An antibody Fv against an excisionase family protein

The binder covers a largely helical surface of an excisionase family DNA binding protein from Nonomuraea, where hydrophobic side chains lie beside a short, charged loop. The sequence shown may be one domain of the protein. Every structure and every effect on binding described here is predicted by computation, not measured.

Target: MTIEKLGDKLFATVPEVSRILRADERTIRKAIGEGQIPATKVGAIHRVPVAWLRGQALLNAPDIEVEVISSAA

Starting antibody: VH: QVQLVQSGAEVKKPGASVKVSCKASGYNFNRYDISWVRQAPGQGIEWMGWINPLLRLANYAQKVQGRVTMTTDRSTSTAYMDLRSLRSDDTAVYYCARGPTGLFPVPPDEWSMDVWGQGTTVTVSS VL: DVVMTQSPLSLPVTLGQPASISCRSSQSLVDDDGDTYLNWFQQRPGQSPRRLIYKASNRSSGVPDRFSGSGSGTDFTLKISRVEAEDVGFYYCMQDYGIGLTFGGGTKVEIK

Predicted starting complex, target first:
């Protein structure tokens, strides 16, 4: 599964993150508990921000300094 | 050119540890996972796990869970596989190979272990 | 875990004749977009494996057109239309659909 398959979703579930990052759900939950992967909790279910997942690609784009502001003309 | 170059052969005694390195060049190290596999003499290929260099998130095969740690050094584009509590049945050639990731689009012909290291022979004998 | 079953284990073949290797998976390797996560590797004696086929039927760069892959779902085939001396070695299928990778047990191709 690739991150593009999340479409316009604001949050991803642990199973979805597991398929995207190719790590088992136990590993993903451990990373959430350790703060490596951000999540909010709604009841017993973790919600991982899709914006954070997409933002990981921007950390490896050396020419990008300010993305939110620089899109204006 | 894309290359994975591994560290040299190791001879170990049972109970010791071994750490194999895999240095990547010619591509963006953070955009691909690194898989580790092994092949015992005269046997097939066994997957050991992979690591995402960007998040340093590793997934291990159940058979080696608890005895293996996979790490990366992004500044040197190097992946490491540390196998502890060695047994004689850990004798094998160990390979690294780059693999697909779900975080970045990759060209179709770069999926699924398109580039392999040369292999590292680890011999465990008493 | 996805189990990959490969046959035959040994395949003696006459030079210039076709060879066919079968691989079966314990579950479908096709995703929602129709991509098939099945790969074939060649390992010549004393060498690292090299990828021959990706996504079931696509030849890797530099792989001769006598190699072809086919199949869908759970049943896959690698064919060598005319075996040459350089084709001696082991052949492995591999799935990368799941979280973990799984290889078939291998097929030894040798000239009789």
């Amino acid at each position: 599964m690739t991150i593009e398959k999340l479409g316009d979703k604001l949050f991803a579930t642990v199973p979805e993150v597991s398929r995207i990052l190719r790590a088992d759900e136990r590993t993903i939950r451990k990373a959430i508990g350790e703060g490596q992967i951000p999540a909010t909790k709604v009841g017993a279910i973790h919600r991982v921000p899709v914006a954070w997942l997409r933002g990981q690609a921007l950390l490896n784009a050396p020419d990008i300094e300010v993305e939110v502001i620089s899109s204006a003309a | 050119q894309v290359q994975l170059v591994q560290s040299g052969a190791e001879v170990k005694k049972p109970g010791a540890s071994v750490k194999v390195s895999c240095k990547a060049s010619g591509y963006n190290f953070n955009r691909y996972d690194i898989s580790w596999v092994r092949q015992a003499p005269g046997q097939g290929i066994e997957w050991m796990g992979w690591i995402n260099p960007l998040l340093r998130l590793a997934n291990y095969a159940q058979k080696v869970q608890g005895r293996v740690t996979m790490t990366t050094d992004r500044s040197t584009s190097t992946a490491y596989m540390d196998l502890r509590s060695l047994r004689s049945d850990d004798t094998a050639v160990y390979y690294c190979a780059r693999g697909p990731t779900g975080l970045f689009p990759v060209p179709p012909d770069e999926w699924s272990m398109d580039v392999w290291g040369q292999g590292t022979t680890v011999t465990v004998s008493s | 875990d996805v189990v990959m079953t490969q046959s035959p284990l040994s395949l003696p073949v006459t030079l210039g004749q076709p060879a066919s290797i079968s691989c079966r998976s314990s579950q479908s390797l096709v995703d929602d977009d129709g991509d098939t996560y099945l790969n074939w590797f060649q390992q010549r004696p004393g060498q690292s494996p090299r990828r021959l086929i990706y996504k079931a039927s696509n030849r890797s760069s530099g792989v001769p057109d006598r190699f072809s892959g086919s199949g869908s779902g759970t049943d896959f085939t690698l064919k060598i239309s005319r075996v040459e001396a350089e084709d001696v070695g082991f052949y492995y299928c591999m799935q990368d659909y799941g979280i973990g990778l799984t290889f078939g047990g291998g097929t030894k191709v040798e000239i009789k």

Numbering is sequential along each chain. Antibody residues are labelled heavy-chain or light-chain, and unlabelled residues are the target's. At the start, heavy-chain CDR-H2 and CDR-H3 lie over I20, L21 and the helix bearing W52, Q56 and A57, while light-chain CDR-L3 meets the loop from R22 to D24. Each step modifies the best design so far, called the template.

The first step is heavy-chain G102->F in CDR-H3, where the glycine forms backbone-to-backbone hydrogen bonds with I3 and I20. Carrying this replacement, the modelled complex appears less stable than the template, which stays. The variant cannot be placed reliably. Glycine lets backbones approach closely, and a side chain may disturb that fit.

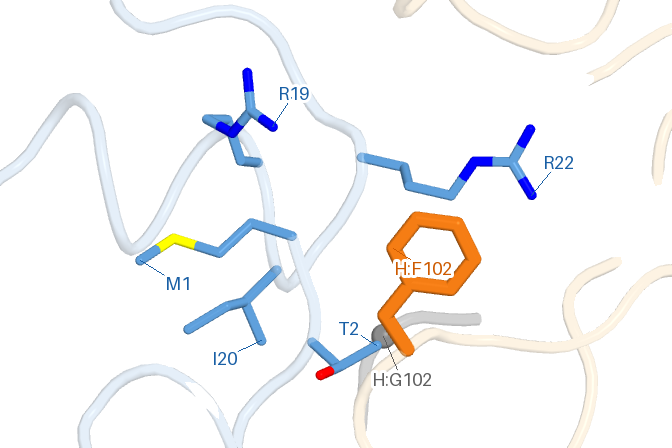
Heavy-chain G102->F near target M1, T2, R19, I20 and R22, with the old side chain gray, the new one orange and target residues blue. Here and below, any dashes link polar atoms that lie close in one sampled model; the text counts only contacts that most of the models share.

Next comes heavy-chain P100->I/L103->R with light-chain G98->T/L101->D. Heavy-chain L103 rests on L21, and the other three only graze R22. The variant is predicted to underperform the template and is dropped. Its position on the target is uncertain. A charged arginine beside hydrophobic L21 is a plausible cost, though the replacements cannot be judged separately.

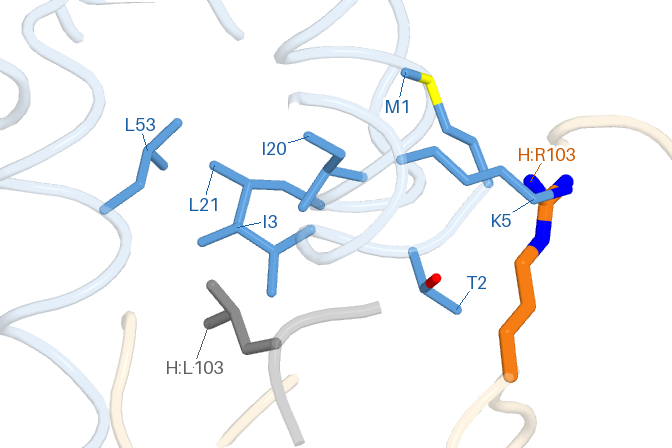
Heavy-chain L103->R, laid onto the earlier design's pose, near target I3, I20, L21 and L53.

Step three combines heavy-chain R56->L/L57->V/G102->P with light-chain D96->K. In that order, the old residues brush Q36, lean on L21, pair with the backbone of I3 and I20, and hydrogen-bond through backbone to R22. Versus the template, this is predicted to be the weaker binder, so it is set aside. No dependable pose emerges. Proline lacks a backbone NH and lysine could repel R22, but neither effect is isolated.

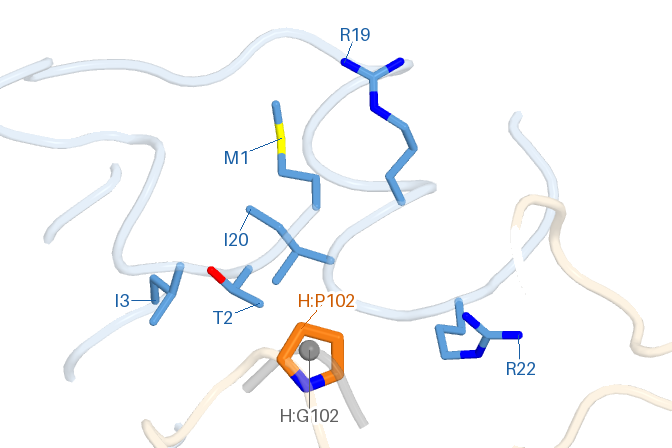
Heavy-chain G102->P near target I3, R19, I20 and R22.

Step four is heavy-chain L103->M, at the CDR-H3 leucine resting on L21. With this replacement, binding is expected to go up, and the variant becomes the template. Methionine keeps L21 and also reaches I3, I20 and L53. Its longer, unbranched, flexible side chain probably follows this hydrophobic surface better than leucine can.

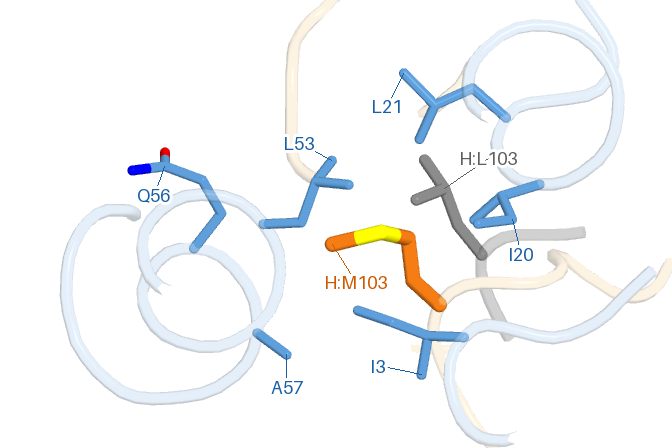
Heavy-chain L103->M among target I3, I20, L21, L53, Q56 and A57.

Step five makes heavy-chain N28->I/G102->W/P105->Y and light-chain D96->Y. Heavy-chain N28 has no lasting contact, heavy-chain G102 holds the backbone of I3 and I20, heavy-chain P105 grazes E4, and light-chain D96 grazes R22. The computed call is that binding is sharply down, and the template stands. The variant has no trustworthy placement. Tryptophan in the glycine's place is one suspect among the four changes.

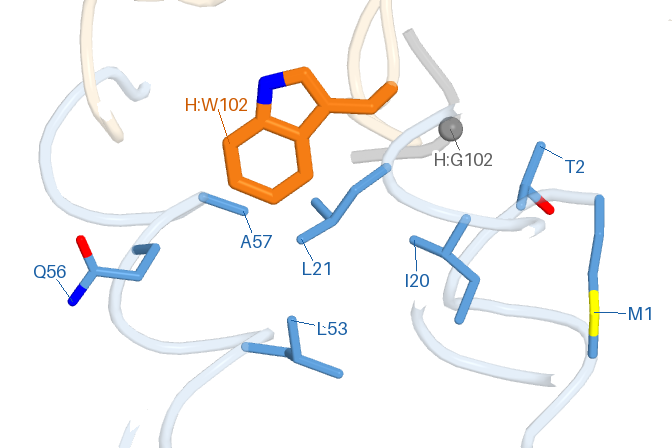
Heavy-chain G102->W near target M1, T2, I20, L21 and L53.

Step six joins heavy-chain W50->Q/R56->T/D109->E to light-chain Y37->K. In CDR-H2, heavy-chain W50 lies against R22 and hydrogen-bonds to its backbone, while heavy-chain R56 skims Q36. The other two make no steady contact. Swapping these in is predicted to give a stronger binder, and all four enter the template.

Heavy-chain Q50 keeps the hydrogen bond without the ring's packing, and the other new residues engage the target no more than before. Light-chain G98 gains a backbone hydrogen bond to R22, while heavy-chain M103 loses I3. The loop may seat better, but no single replacement can take the credit.

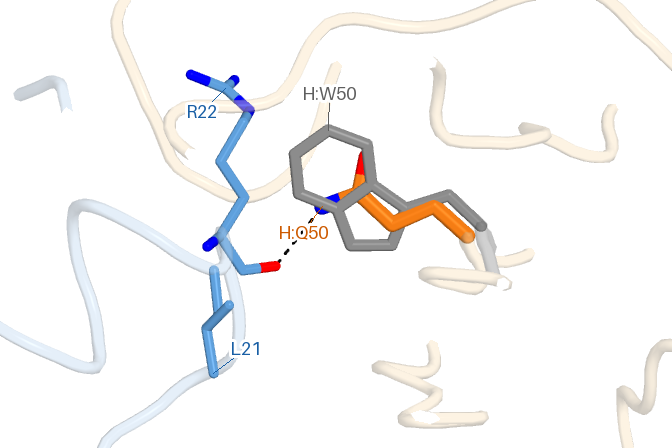
Heavy-chain W50->Q beside target L21 and R22.

Step seven is light-chain I99->Y in CDR-L3. The isoleucine sits against R22 and A23, and its backbone hydrogen-bonds to R22. Carrying tyrosine, the modelled complex appears about as stable as the template, so isoleucine stays. The ring extends to D24, but the hydrogen bond disappears and heavy-chain L57 leaves A23. Gains and losses may cancel.

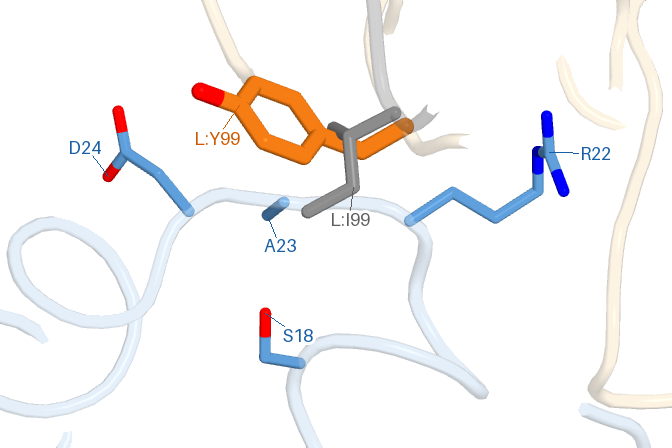
Light-chain I99->Y beside target S18, R22, A23 and D24.

Step eight is heavy-chain L55->R in CDR-H2. The leucine nestles against L21, W52 and Q56, with a backbone hydrogen bond to Q36. The variant is predicted to underperform the template badly and is discarded. Its pose is unresolved. The likely problem is a long, charged side chain in a largely hydrophobic niche.

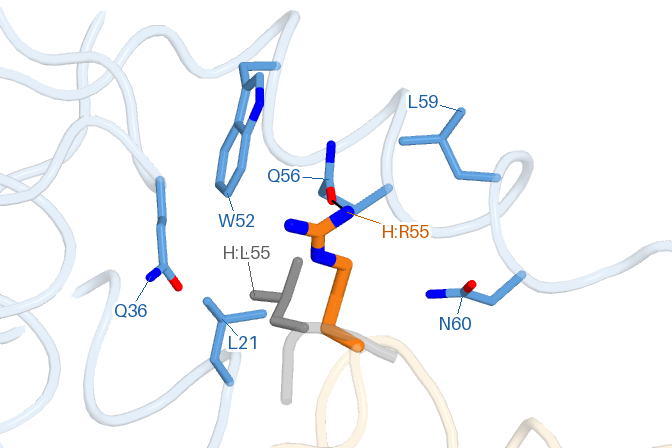
Heavy-chain L55->R near target L21, Q36, W52 and Q56.

Step nine is heavy-chain D33->V in CDR-H1, where the aspartate only brushes L21 and R22. Versus the template, the variant is predicted to be the stronger binder, and it takes over.

Valine touches those residues just as lightly, but its surroundings change. Heavy-chain N52 gains a hydrogen bond to the L21 backbone, heavy-chain N59 gains one to T27, and heavy-chain M103 reaches Q56. Heavy-chain R31 loses a salt bridge with D63, heavy-chain L55 leaves L21, and heavy-chain P105 leaves E4. The aspartate had no salt bridge with R22, so removing an unpaired charge near L21 may let the loops settle better.

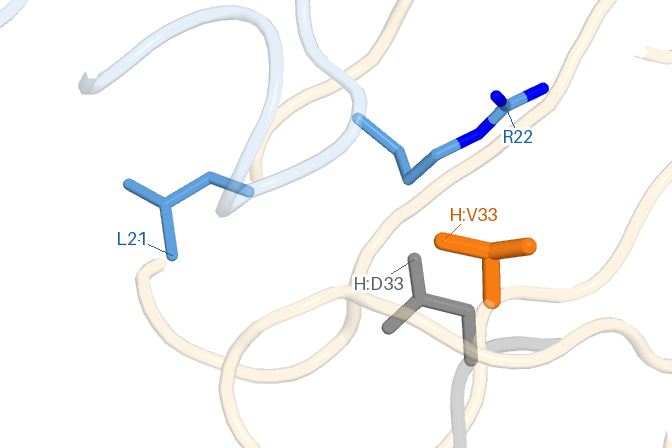
Heavy-chain D33->V beside target L21 and R22.

Step ten is heavy-chain R31->I/N52->I/M103->F with light-chain L101->S. Heavy-chain R31 hydrogen-bonds to the N60 backbone and lies along A61 and P62, and heavy-chain N52 bonds to the L21 backbone. Heavy-chain M103 now spans I20, L21, L53, Q56 and A57, while light-chain L101 grazes R22. If these are applied, binding is expected to go down, so the template is kept.

Neither isoleucine can supply the old hydrogen bond, and the serine makes no lasting contact. Phenylalanine touches I3, L21 and A57 but misses I20, L53 and Q56. Lost polar bonds and altered packing may both contribute.

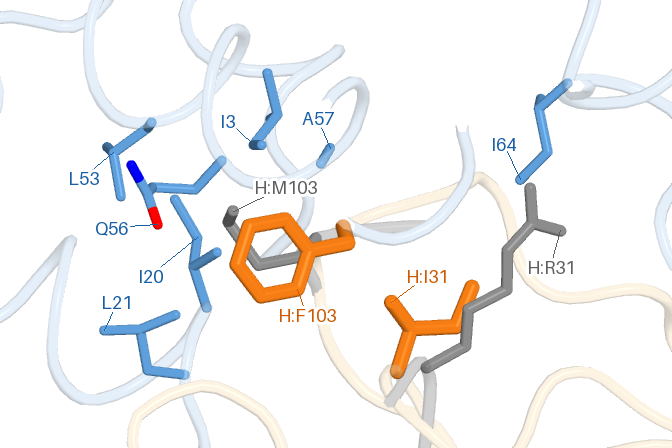
Heavy-chain M103->F/R31->I with target I3, I20, L21, L53, A57 and I64.

Step eleven is heavy-chain R31->D/L57->F/T101->S/M103->L. In order, the old residues contact the N60 to P62 stretch; L21, A23 and T27; R22; and the hydrophobic patch around L21. The prediction is that binding is far down, and nothing is carried forward.

Aspartate and serine make only glancing contact, phenylalanine shifts to K30 and E34, and leucine retains only L21. Backbone hydrogen bonds from heavy-chain L55 to Q36 and from light-chain G98 to R22 also vanish. Despite some gains nearby, the interface seems to loosen in several places.

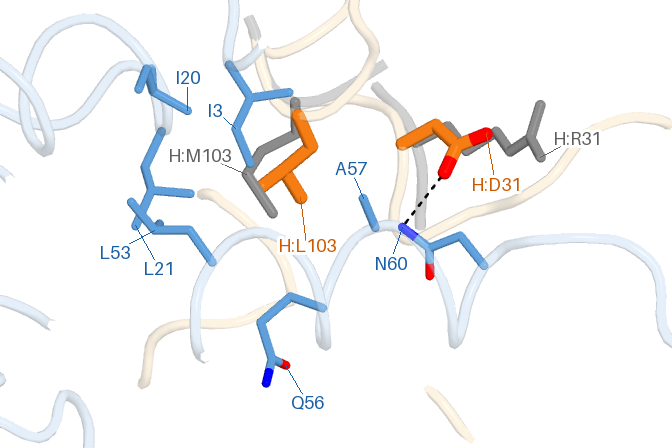
Heavy-chain M103->L/R31->D with target I20, L21, L53, Q56, A57 and N60.

Step twelve is heavy-chain G102->D, at the glycine paired with I3 and I20. Swapping in aspartate is predicted to leave a much weaker binder, so glycine remains. The backbone bonds survive, and the new residue adds a hydrogen bond to the M1 backbone and packing against M1, T2 and I20. These contacts do not explain the result. Fitting any side chain here may carry a cost, compounded by burying a charge.

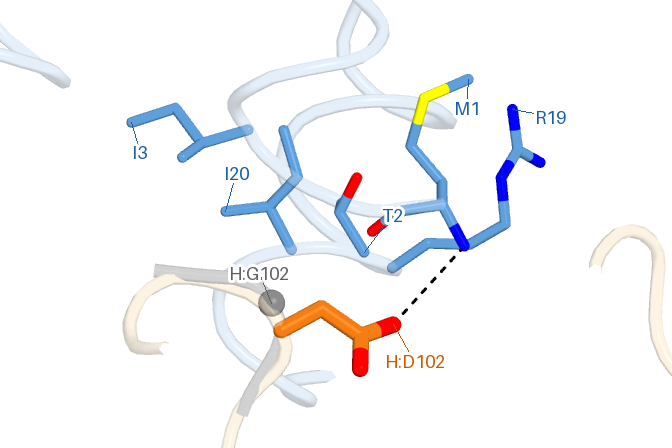
Heavy-chain G102->D near target M1, T2, I3, R19 and I20.

Step thirteen is heavy-chain R31->I/Q50->W/L54->P/M103->F. The arginine and glutamine bond to the backbone of N60 and R22 respectively, the leucine skims L21, Q56 and N60, and the methionine covers the hydrophobic patch. Carrying these, the modelled complex appears far less stable than the template, which is retained.

Isoleucine meets A61 and I64 without the hydrogen bond, tryptophan restores packing against R22, proline meets N60, and phenylalanine covers much of the patch but misses L53. Heavy-chain N59 loses its bonds to D24 and T27, and heavy-chain L57 leaves T27, suggesting that CDR-H2 sits less well.

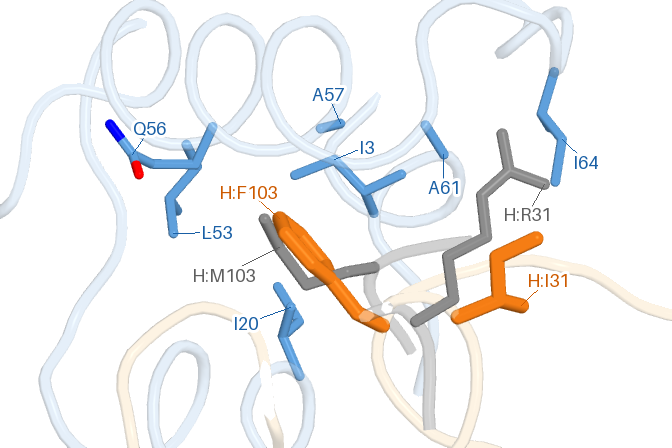
Heavy-chain M103->F/R31->I with target I3, I20, L53, A57, A61 and I64.

Step fourteen pairs heavy-chain L54->Y/G102->F/P105->L with light-chain I99->V. Heavy-chain L54 lightly touches L21, Q56 and N60, heavy-chain G102 bonds to I3 and I20, heavy-chain P105 grazes E4, and light-chain I99 lies on R22 and A23. The variant is predicted to underperform the template by a wide margin and is dropped.

Tyrosine hydrogen-bonds to Q56, leucine reaches A57 and valine adds D24. However, phenylalanine lies against L21 and R22 without the glycine's backbone bonds, heavy-chain M103 loses L53, and heavy-chain F104 loses A57. A displaced CDR-H3 would fit these changes.

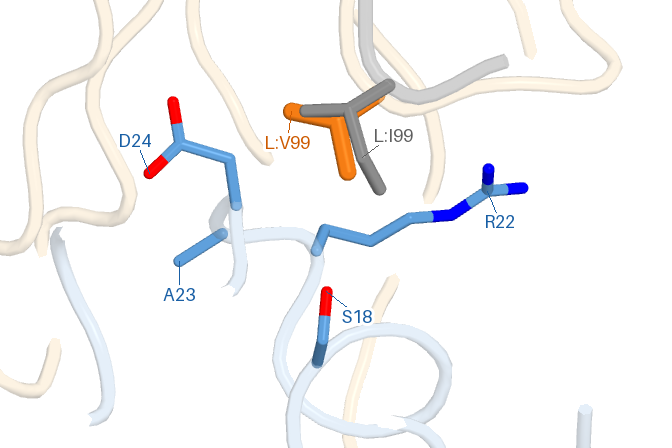
Light-chain I99->V beside target S18, R22, A23 and D24.

Step fifteen is heavy-chain N28->S/V33->K/Q50->W with light-chain I99->Y. Heavy-chain N28 now bonds to the N60 backbone, heavy-chain V33 brushes L21 and R22, heavy-chain Q50 bonds to the R22 backbone, and light-chain I99 lies on R22 and A23. Versus the template, this is predicted to be a far weaker binder, and it is not adopted.

Tryptophan lies against R22 again and tyrosine gains a hydrogen bond to S18, but serine gives up N60 and lysine puts positive charge close to R22. That repulsion may contribute, consistent with this position preferring no charge.

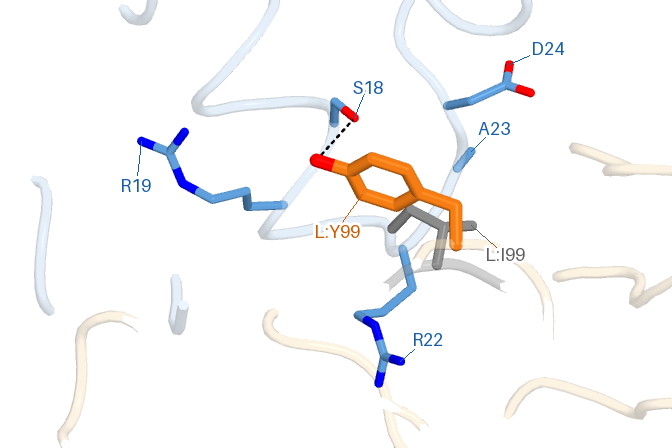
Light-chain I99->Y near target S18, R19, R22, A23 and D24.

Step sixteen is heavy-chain M103->R, at the methionine spanning I20, L21, L53, Q56 and A57. If this is applied, binding is expected to fall steeply, and methionine stays. No reliable pose is found. Arginine is also long and flexible, so its charged tip is the likely mismatch with this hydrophobic patch.

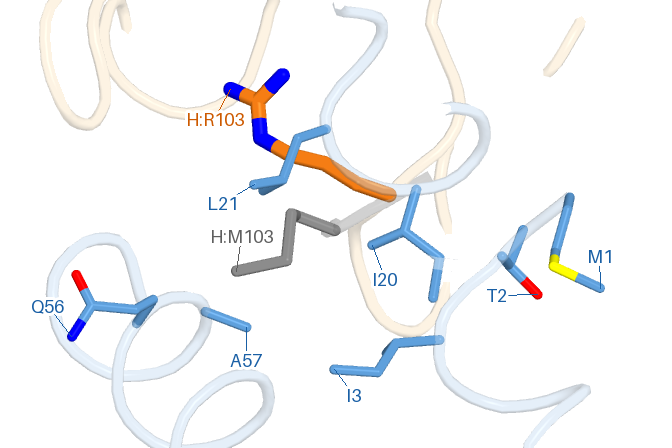
Heavy-chain M103->R near target I3, I20, L21, Q56 and A57.

The best design overall is the template from step nine, carrying heavy-chain D33->V/W50->Q/R56->T/L103->M/D109->E and light-chain Y37->K. It is predicted to bind far better than the starting antibody, with moderate confidence in the modelled interface.

Final antibody: VH: QVQLVQSGAEVKKPGASVKVSCKASGYNFNRYVISWVRQAPGQGIEWMGQINPLLTLANYAQKVQGRVTMTTDRSTSTAYMDLRSLRSDDTAVYYCARGPTGMFPVPPEEWSMDVWGQGTTVTVSS VL: DVVMTQSPLSLPVTLGQPASISCRSSQSLVDDDGDTKLNWFQQRPGQSPRRLIYKASNRSSGVPDRFSGSGSGTDFTLKISRVEAEDVGFYYCMQDYGIGLTFGGGTKVEIK

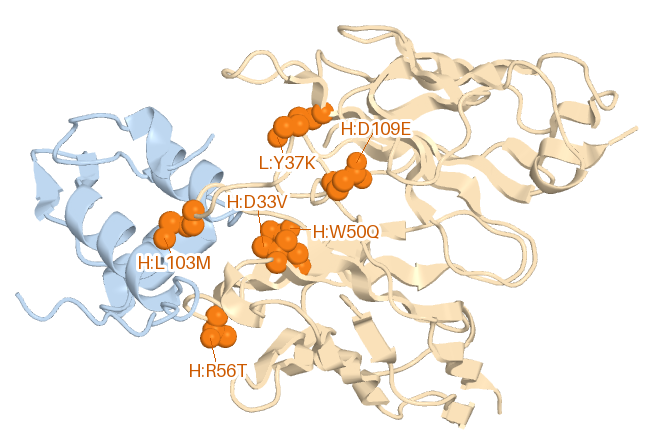
The whole final complex, with the target pale blue, the binder pale orange and side chains that differ from the start as orange spheres.

Against this target, the predictions favor glycine at heavy-chain 102 for backbone pairing with I3 and I20, followed by flexible, hydrophobic methionine at heavy-chain 103 over I20, L21 and L53. They favor leucine at heavy-chain 55 near W52 and a small, uncharged residue at heavy-chain 33.

Around that core, the favored design places hydrogen-bonding side chains at heavy-chain 28, 30 and 31 for N60, at heavy-chain 50 and 52 for the R22 and L21 backbone, and at heavy-chain 59 for D24 and T27. Heavy-chain L57 and F104 add hydrophobic packing, light-chain D33 pairs with K5, and light-chain CDR-L3 holds R22, with isoleucine or tyrosine acceptable at light-chain 99. Most of these supporting positions are never tested alone.

The predictions argue against replacing heavy-chain G102, putting arginine at heavy-chain 55 or 103, and trading hydrogen bonds for extra bulk. Charge at heavy-chain 33 also looks unfavorable, although positive charge near R22 is not ruled out everywhere, since the best design has it at light-chain K37.